Target, a DUF1902 domain-containing protein from Euryarchaeota: MEVNVMLVRFNIFYYDEGWTARATDHGIITQGETIGELLDNIIEATELNFEDQIGQGEQITVTVTTEPVPDFILELDQADAEPLTQQFECQFKVDRNVKATSC

Starting nanobody, numbered sequentially along the chain rather than by an antibody scheme: EVQLQASGGGLVQAGGSLRLSCAASRSFSDIFRWGWYRQAPGKQRELVASIIGGGFIKYPDSVKGRFAISRDNAENTVYLQMNSLKPEDTAVYYCNTVLVTGEQFWGQGTQVTVSS

Here is the predicted structure of the unmutated complex.
Amino acid sequence: MEVNVMLVRFNIFYYDEGWTARATDHGIITQGETIGELLDNIIEATELNFEDQIGQGEQITVTVTTEPVPDFILELDQADAEPLTQQFECQFKVDRNVKATSC
Amino acid sequence: EVQLQASGGGLVQAGGSLRLSCAASRSFSDIFRWGWYRQAPGKQRELVASIIGGGFIKYPDSVKGRFAISRDNAENTVYLQMNSLKPEDTAVYYCNTVLVTGEQFWGQGTQVTVSS
Repeated sequence: MEVNVMLVRFNIFYYDEGWTARATDHGIITQGETIGELLDNIIEATELNFEDQIGQGEQITVTVTTEPVPDFILELDQADAEPLTQQFECQFKVDRNVKATSC
Repeated sequence: EVQLQASGGGLVQAGGSLRLSCAASRSFSDIFRWGWYRQAPGKQRELVASIIGGGFIKYPDSVKGRFAISRDNAENTVYLQMNSLKPEDTAVYYCNTVLVTGEQFWGQGTQVTVSS
């Protein structure tokens, strides 16, 4: 039996009182008020977007990394960039028995 | 080739209501944000409502409680319900969508005029 491993990279940023996560390569976006809520929602969004692959026994590796607030948002809102003061990195796997383990 | 069509503007008396619609010519699977903006003559364009793909909604204080953004994903359409309109709300209203890649699309404006 062959296990396929797929990597999904989320970049996250804090803006306007909330966390936003995007996986640009897959067109996934989700949000949370806290990092914990965000991670739960990342897992849920990953399960929904790859339901068929997970159901076939595939394992999804997810990475979560802080990024600065994207320039296109700052430009649209006419807002100033703030320096990134805290960085977050996490990696975990999503499969049929999902749980966040190393954040 | 992607087009946003904004409609529903017009002339209304102060205290009245209008509902704007903005329809996209095709669906998007990767929308980061829908937005409504307005621009009055001699003023900078300002955001008046936004909804992010995860459901987070934002309004500036000037319209909070009076304007409501909503979307219909099946119809590729976003709406702006504007209540308790004031002469200061007079402007051209624009809709916009931004994809998670940063690619942007803008509608043509629809004029809203609020008379006293």

The site combines the target's strands, including Tyr15, Gly18 to Arg22 and Gly27 to Gly32, with a helical stretch from Phe72 to Asp77. At the outset, the binder's Phe32 sits against Phe13, Thr20, Ile29, Phe72 and Ile73, and its Arg33 pairs with Asp77. CDR2 lies along the target's Gln31, while CDR3 reaches Arg22, Ile29, Phe72 and Leu76. All structures here are computed, and each mutation's effect is inferred from the modelled interface rather than measured.

With Asp30→Trp/Gly55→Arg, the first candidate is predicted to hold the target more firmly. In CDR2, Gly55 only grazes the target's Gln31, whereas arginine packs and hydrogen-bonds there and forms salt bridges with Glu33 and Glu37. In CDR1, Trp30 gives up the aspartate's contact with the target's Gly27 and finds no stable partner. A long cation beside two carboxylates is the likelier source of the gain, though neither mutation is tested alone. Both are carried forward.

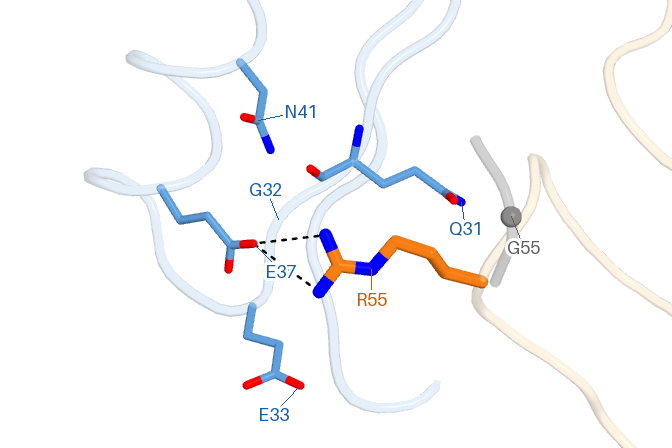
Gly55→Arg beside the target's Gln31, Glu33 and Glu37, with the old side chain gray, the new one orange and target residues blue. These views use one predicted model apiece and draw its polar contacts as dashes; some don't hold up in repeat predictions, and the text doesn't count them.

If Trp30→Phe/Arg33→Ala were made, predicted binding would be compromised. Phe30 regains the target's Gly27, but Ala33, also in CDR1, loses the salt bridge to Asp77 and most of the contact with Leu76. The binder's Arg55 also lets go of Glu33, and its Phe56 of Trp19, so the cost cannot be assigned to one change.

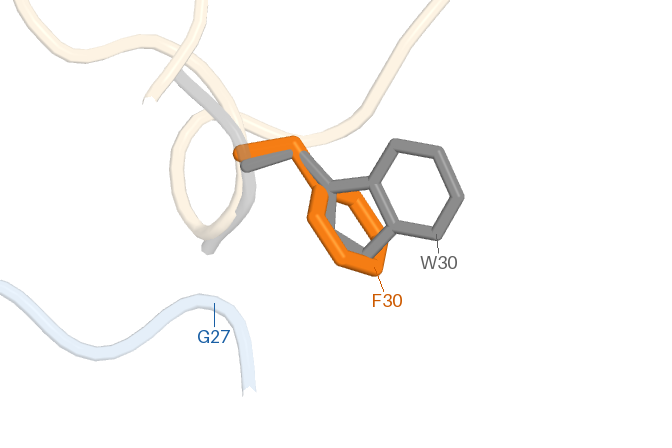
Trp30→Phe beside the target's Gly27.

Versus the running best, the Gly54→Ser variant is predicted to be the weaker binder. This CDR2 position keeps its backbone hydrogen bond to the target's Gln31, and only the binder's Lys58 loses a contact, with Asp77. That explains little, though the turn may prefer a backbone shape that comes easily to glycine.

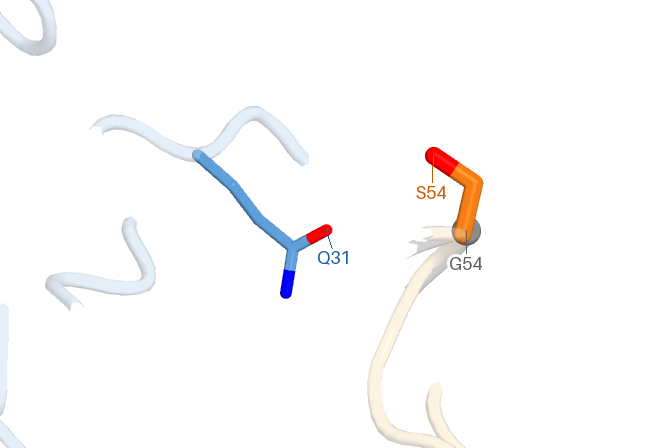
Gly54→Ser beside the target's Gln31.

The next candidate carries Trp30→Phe/Phe56→Ile, and the computed verdict is destabilizing for binding. Phe30 again reaches the target's Gly27. In CDR2, Phe56 lies across Gly18, Trp19 and Gln31, but isoleucine keeps only Gly18 and moves toward Gly32 and Glu33. The whole pose shifts, taking the binder's Phe32 off Ile29 and Phe72.

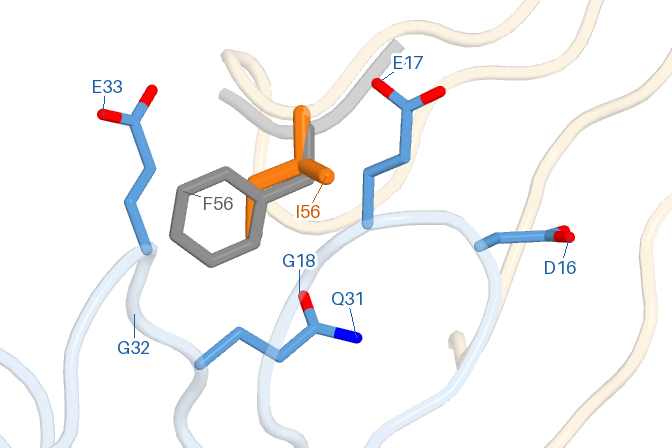
Phe56→Ile near the target's Gly18, Gln31, Gly32 and Glu33, with the old binder laid onto the new pose.

If Trp30→Phe/Phe32→Leu is tested, it is expected to come out ahead of the running best. Phe30 settles on the target's Gly27, where the lack of a side chain leaves room for a ring. Leu32, in CDR1, keeps only Ile29 and Phe72 from the phenylalanine's much broader footprint. A smaller hydrophobe may fit more comfortably between strand and helix, but the contacts do not show why the pair helps. This becomes the running best.

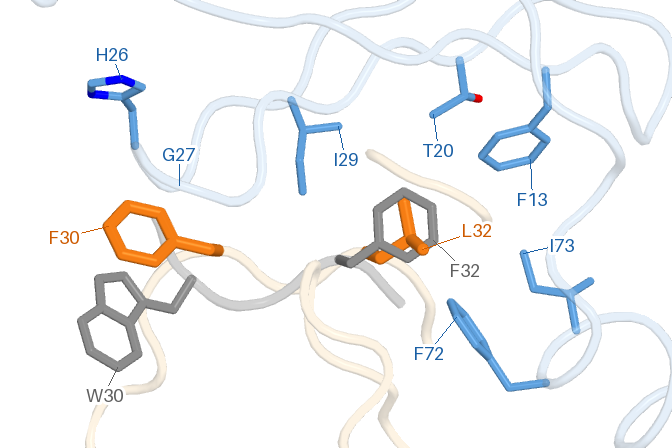
Phe32→Leu and Trp30→Phe near the target's Gly27, Ile29, Phe72 and Ile73.

With Leu32→Ser/Arg55→Pro, the binder is predicted to hold the target far less firmly. No reliable pose emerges, so there are no new contacts to read. Serine removes the hydrophobic side chain facing the target's Ile29 and Phe72, while proline removes both the charge facing Glu33 and Glu37 and a backbone NH. Either could be costly.

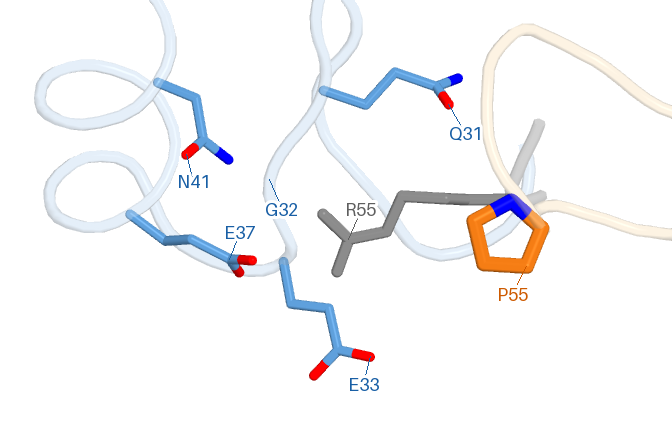
Arg55→Pro near the target's Gln31, Glu33 and Glu37, with the variant laid onto the earlier design's pose.

If Leu32→Phe/Arg55→Tyr were made, modelled binding would be severely compromised. Phe32 spreads back onto the target's Phe13, Thr20 and Ile73, though it misses Phe72. Tyr55 makes no lasting contact, so both salt bridges go, and the binder's Gly54 loses its bond to Gln31. Since Phe32 was tolerated earlier, I suspect mainly the loss of arginine.

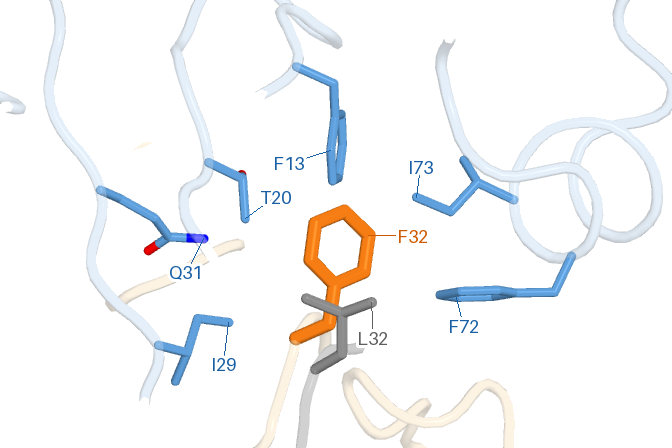
Leu32→Phe among the target's Phe13, Thr20, Ile29, Phe72 and Ile73.

Versus the running best, the Ile52→Pro/Gly102→Asn variant is predicted to be much the weaker binder, and it cannot be placed with confidence. Ile52, in CDR2, rests on the target's Tyr15 and Thr20 and makes a backbone hydrogen bond to Gln31, an arrangement proline could well distort. Gly102, in CDR3, only brushes Phe72, but asparagine there may share the blame.

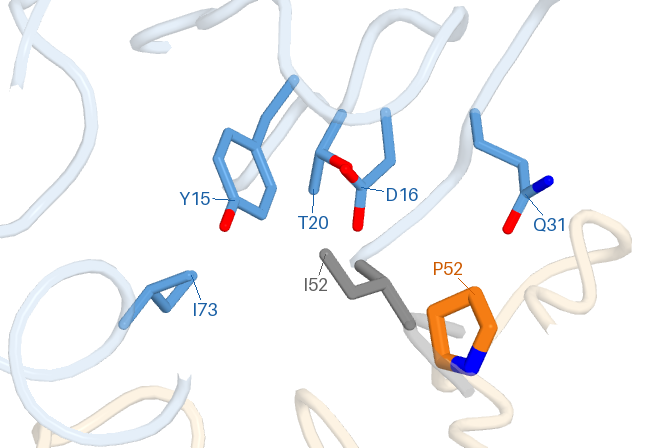
Ile52→Pro near the target's Tyr15, Thr20 and Gln31.

For Ile52→Leu/Val100→Phe, the computed verdict is neutral for binding. Leu52 keeps the target's Tyr15 and the bond to Gln31, exchanging Thr20 for Phe13. In CDR3, Phe100 retains the backbone bond to Arg22 and extends over Thr24, Gly27 and Ile28, but the binder's Leu32 loses Ile29 and its Thr101 loses Thr24. The larger ring seems to take over its neighbours' surface for no net gain, and the running best stands.

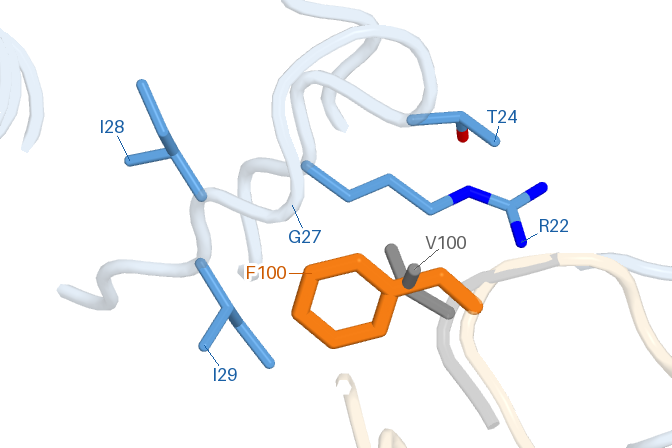
Val100→Phe beside the target's Arg22, Thr24, Gly27, Ile28 and Ile29.

If Phe56→Ile is tested alone, it is expected to fall behind the running best. Isoleucine keeps the target's Gly18 and Gln31 but trades Trp19 for Asp16. Next door, the binder's Arg55 loses Glu33 and a hydrogen bond to the Gln31 backbone. The flat ring may both cover this strand surface and steady the arginine.

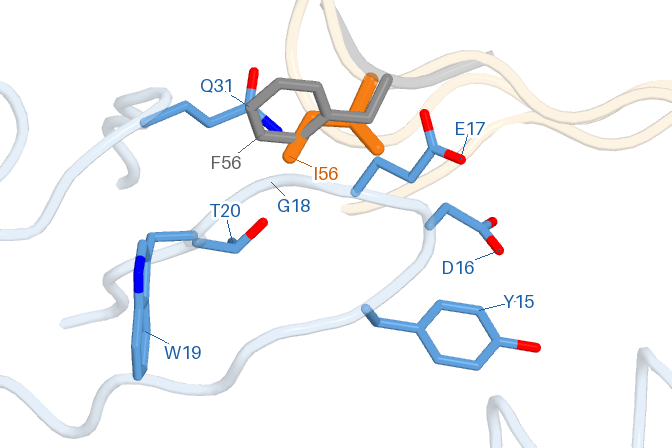
Phe56→Ile near the target's Asp16, Gly18, Trp19 and Gln31.

With Phe56→Leu, the binder is predicted to hold the target less firmly. Leucine also reaches the target's Gly18 and Gln31 without Trp19, and the binder's Arg55 again loses that hydrogen bond. Moving the branch point does not help, which suggests that isoleucine's β-branching is not the whole problem.

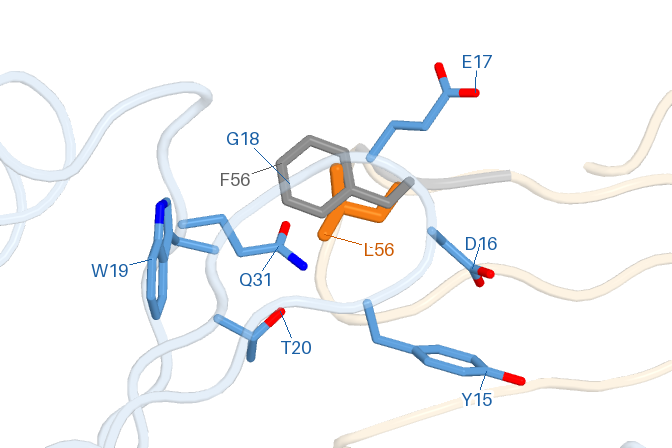
Phe56→Leu near the target's Gly18, Trp19 and Gln31.

If Phe56→Ile/Val100→Leu were made, predicted binding would be badly compromised. Ile56 again misses the target's Trp19. Leu100 keeps Ile29 and the backbone bond to Arg22, and gains Thr24 and Gly27 as the binder's Thr101 comes off Thr24. Leucine apparently deepens the loss seen with Ile56 alone, although these modest contact changes do not account for its size.

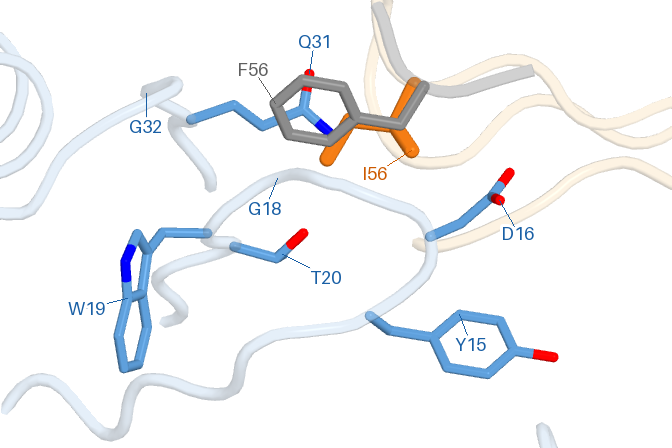
Phe56→Ile near the target's Gly18, Trp19 and Gln31.

Versus the running best, the Phe30→Tyr/Phe56→Met variant is predicted to be an equally good binder. Tyr30 stays on the target's Gly27, and Met56 keeps Gly18 and Gln31 while losing Trp19, so that contact is dispensable here. Flexible methionine may adapt better than the branched residues, or new contacts from the binder's Tyr37, Leu47 and Ser50 to Leu76 and Asp77 may compensate. Neither mutation is kept.

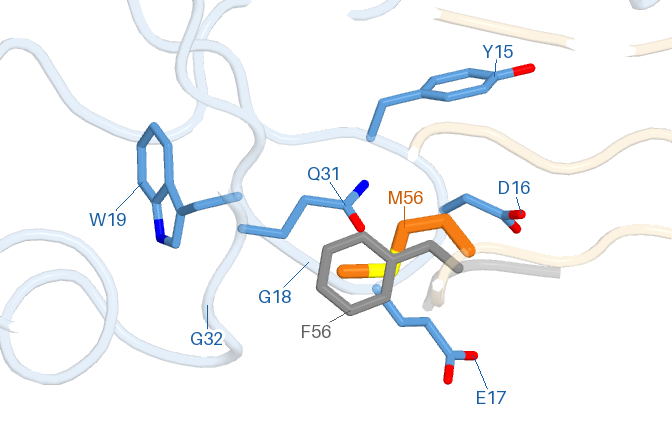
Phe56→Met near the target's Gly18, Trp19 and Gln31.

For Arg33→Ala on its own, the computed verdict is stabilizing for binding. The binder gives up packing on the target's Ile73 and the salt bridge to Asp77, and alanine just skims Leu76. In return, framework Tyr37 hydrogen-bonds to the Leu76 backbone, while Leu47 packs against Asp77 and makes a backbone bond to Gln78. Removing a bulky side chain may let the helix end settle against the framework. The same mutation was part of a losing pair when position 32 was phenylalanine, so context appears to matter. Ala33 joins the running best.

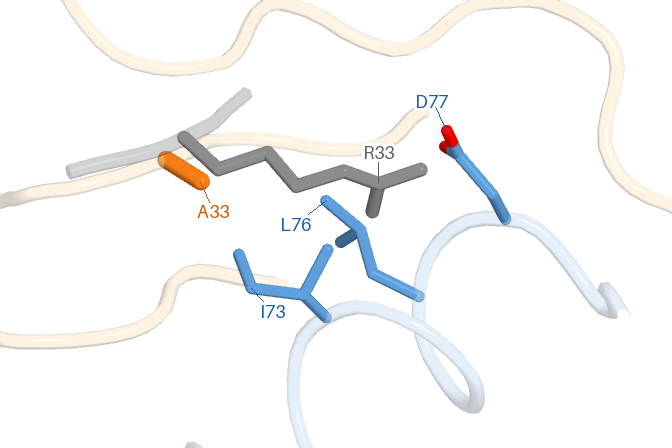
Arg33→Ala beside the target's Ile73, Leu76 and Asp77.

If Gly54→Ser/Phe56→Ile is tested, it is expected to come out far behind the running best. The binder shifts on the target, with Ser54 bonding to Asp16 in place of Gln31 and Ile56 leaving Gly18, Trp19 and Gln31 for Tyr15 and Asp77. The binder's Phe30 slides off Gly27 and its Leu32 off Ile29, so the disruption reaches well beyond CDR2.

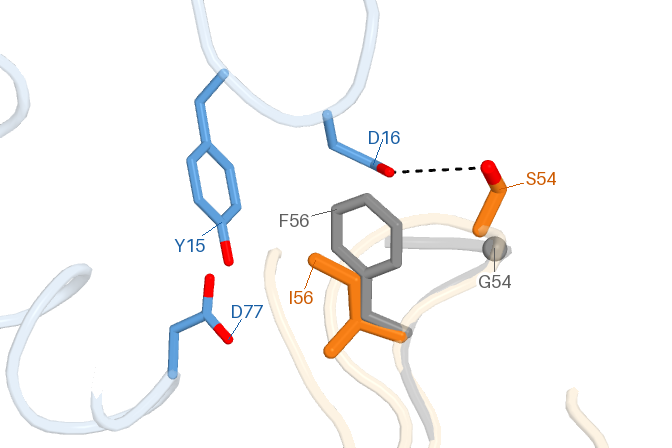
Phe56→Ile and Gly54→Ser near the target's Tyr15, Asp16 and Asp77, with the old binder laid onto the new pose.

With Ile57→Thr, the binder is predicted to hold the target just as firmly. Either residue at this CDR2 position makes only glancing contact with the target's Asp16, which probably explains why a polar substitution matters so little. Ile57 stays.

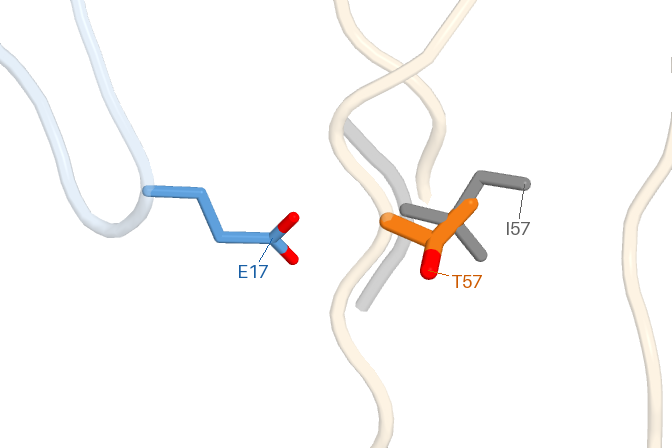
Ile57→Thr near the target's Glu17.

If Phe56→Ile were made in this Ala33 background, modelled binding would be severely compromised. Isoleucine abandons the target's Gly18, Trp19 and Gln31 for Asp77, and the pose shifts much as it did with Ser54 present. Again the binder's Phe30, Leu32 and Tyr37 lose their holds on Gly27, Ile29 and Leu76. Ile56 is therefore enough to cause the shift, and it costs more here than it did with Arg33.

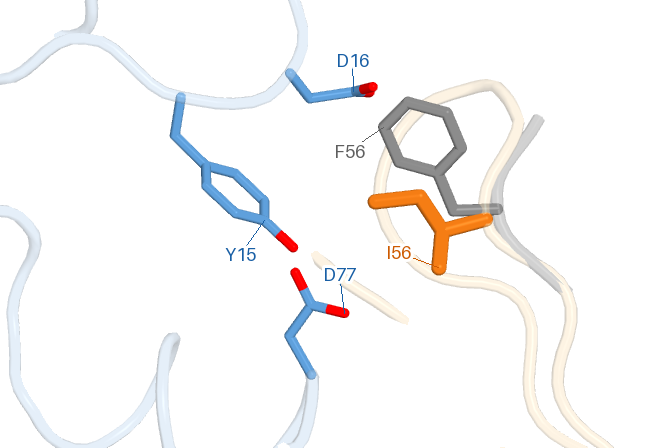
Phe56→Ile near the target's Tyr15, Asp16 and Asp77, with the old binder laid onto the new pose.

The best design overall carries Asp30→Phe/Phe32→Leu/Arg33→Ala/Gly55→Arg. Its interface is modelled with confidence, and it is predicted to bind far better than the starting nanobody.

Final sequence: EVQLQASGGGLVQAGGSLRLSCAASRSFSFILAWGWYRQAPGKQRELVASIIGGRFIKYPDSVKGRFAISRDNAENTVYLQMNSLKPEDTAVYYCNTVLVTGEQFWGQGTQVTVSS

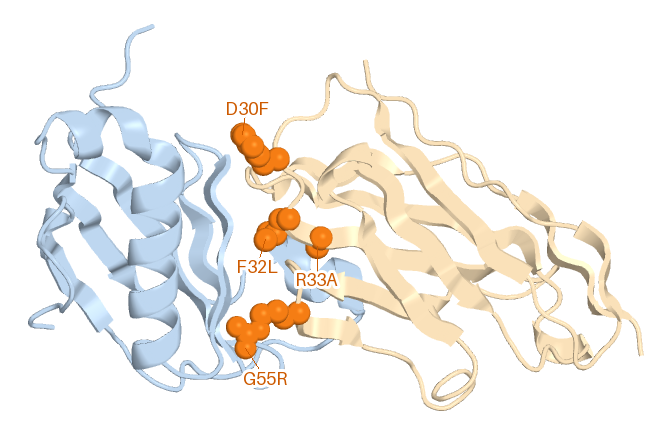
The final complex, with the target pale blue, the binder pale orange and side chains that differ from the start as orange spheres.

The predictions favor a binder that grips the target's Gln31 through backbone hydrogen bonds from positions 52, 54 and 55. Around it they favor an aliphatic residue at 52, glycine at 54, arginine at 55 facing Glu33 and Glu37, and phenylalanine at 56 across Gly18 and Trp19, with methionine tolerated alongside Tyr30. In CDR1, they favor phenylalanine or tyrosine at 30 over the target's Gly27 and leucine at 32 against Ile29 and Phe72. With those in place, alanine at 33 is preferred, leaving the framework to meet Leu76 through Gln78. In CDR3, valine at 100 suffices for Arg22 and Ile29, and extra bulk shows no benefit. The predictions argue against isoleucine or leucine at 56 and serine at 54 and, from paired mutations only, against proline at 52, serine at 32 or giving up Arg55.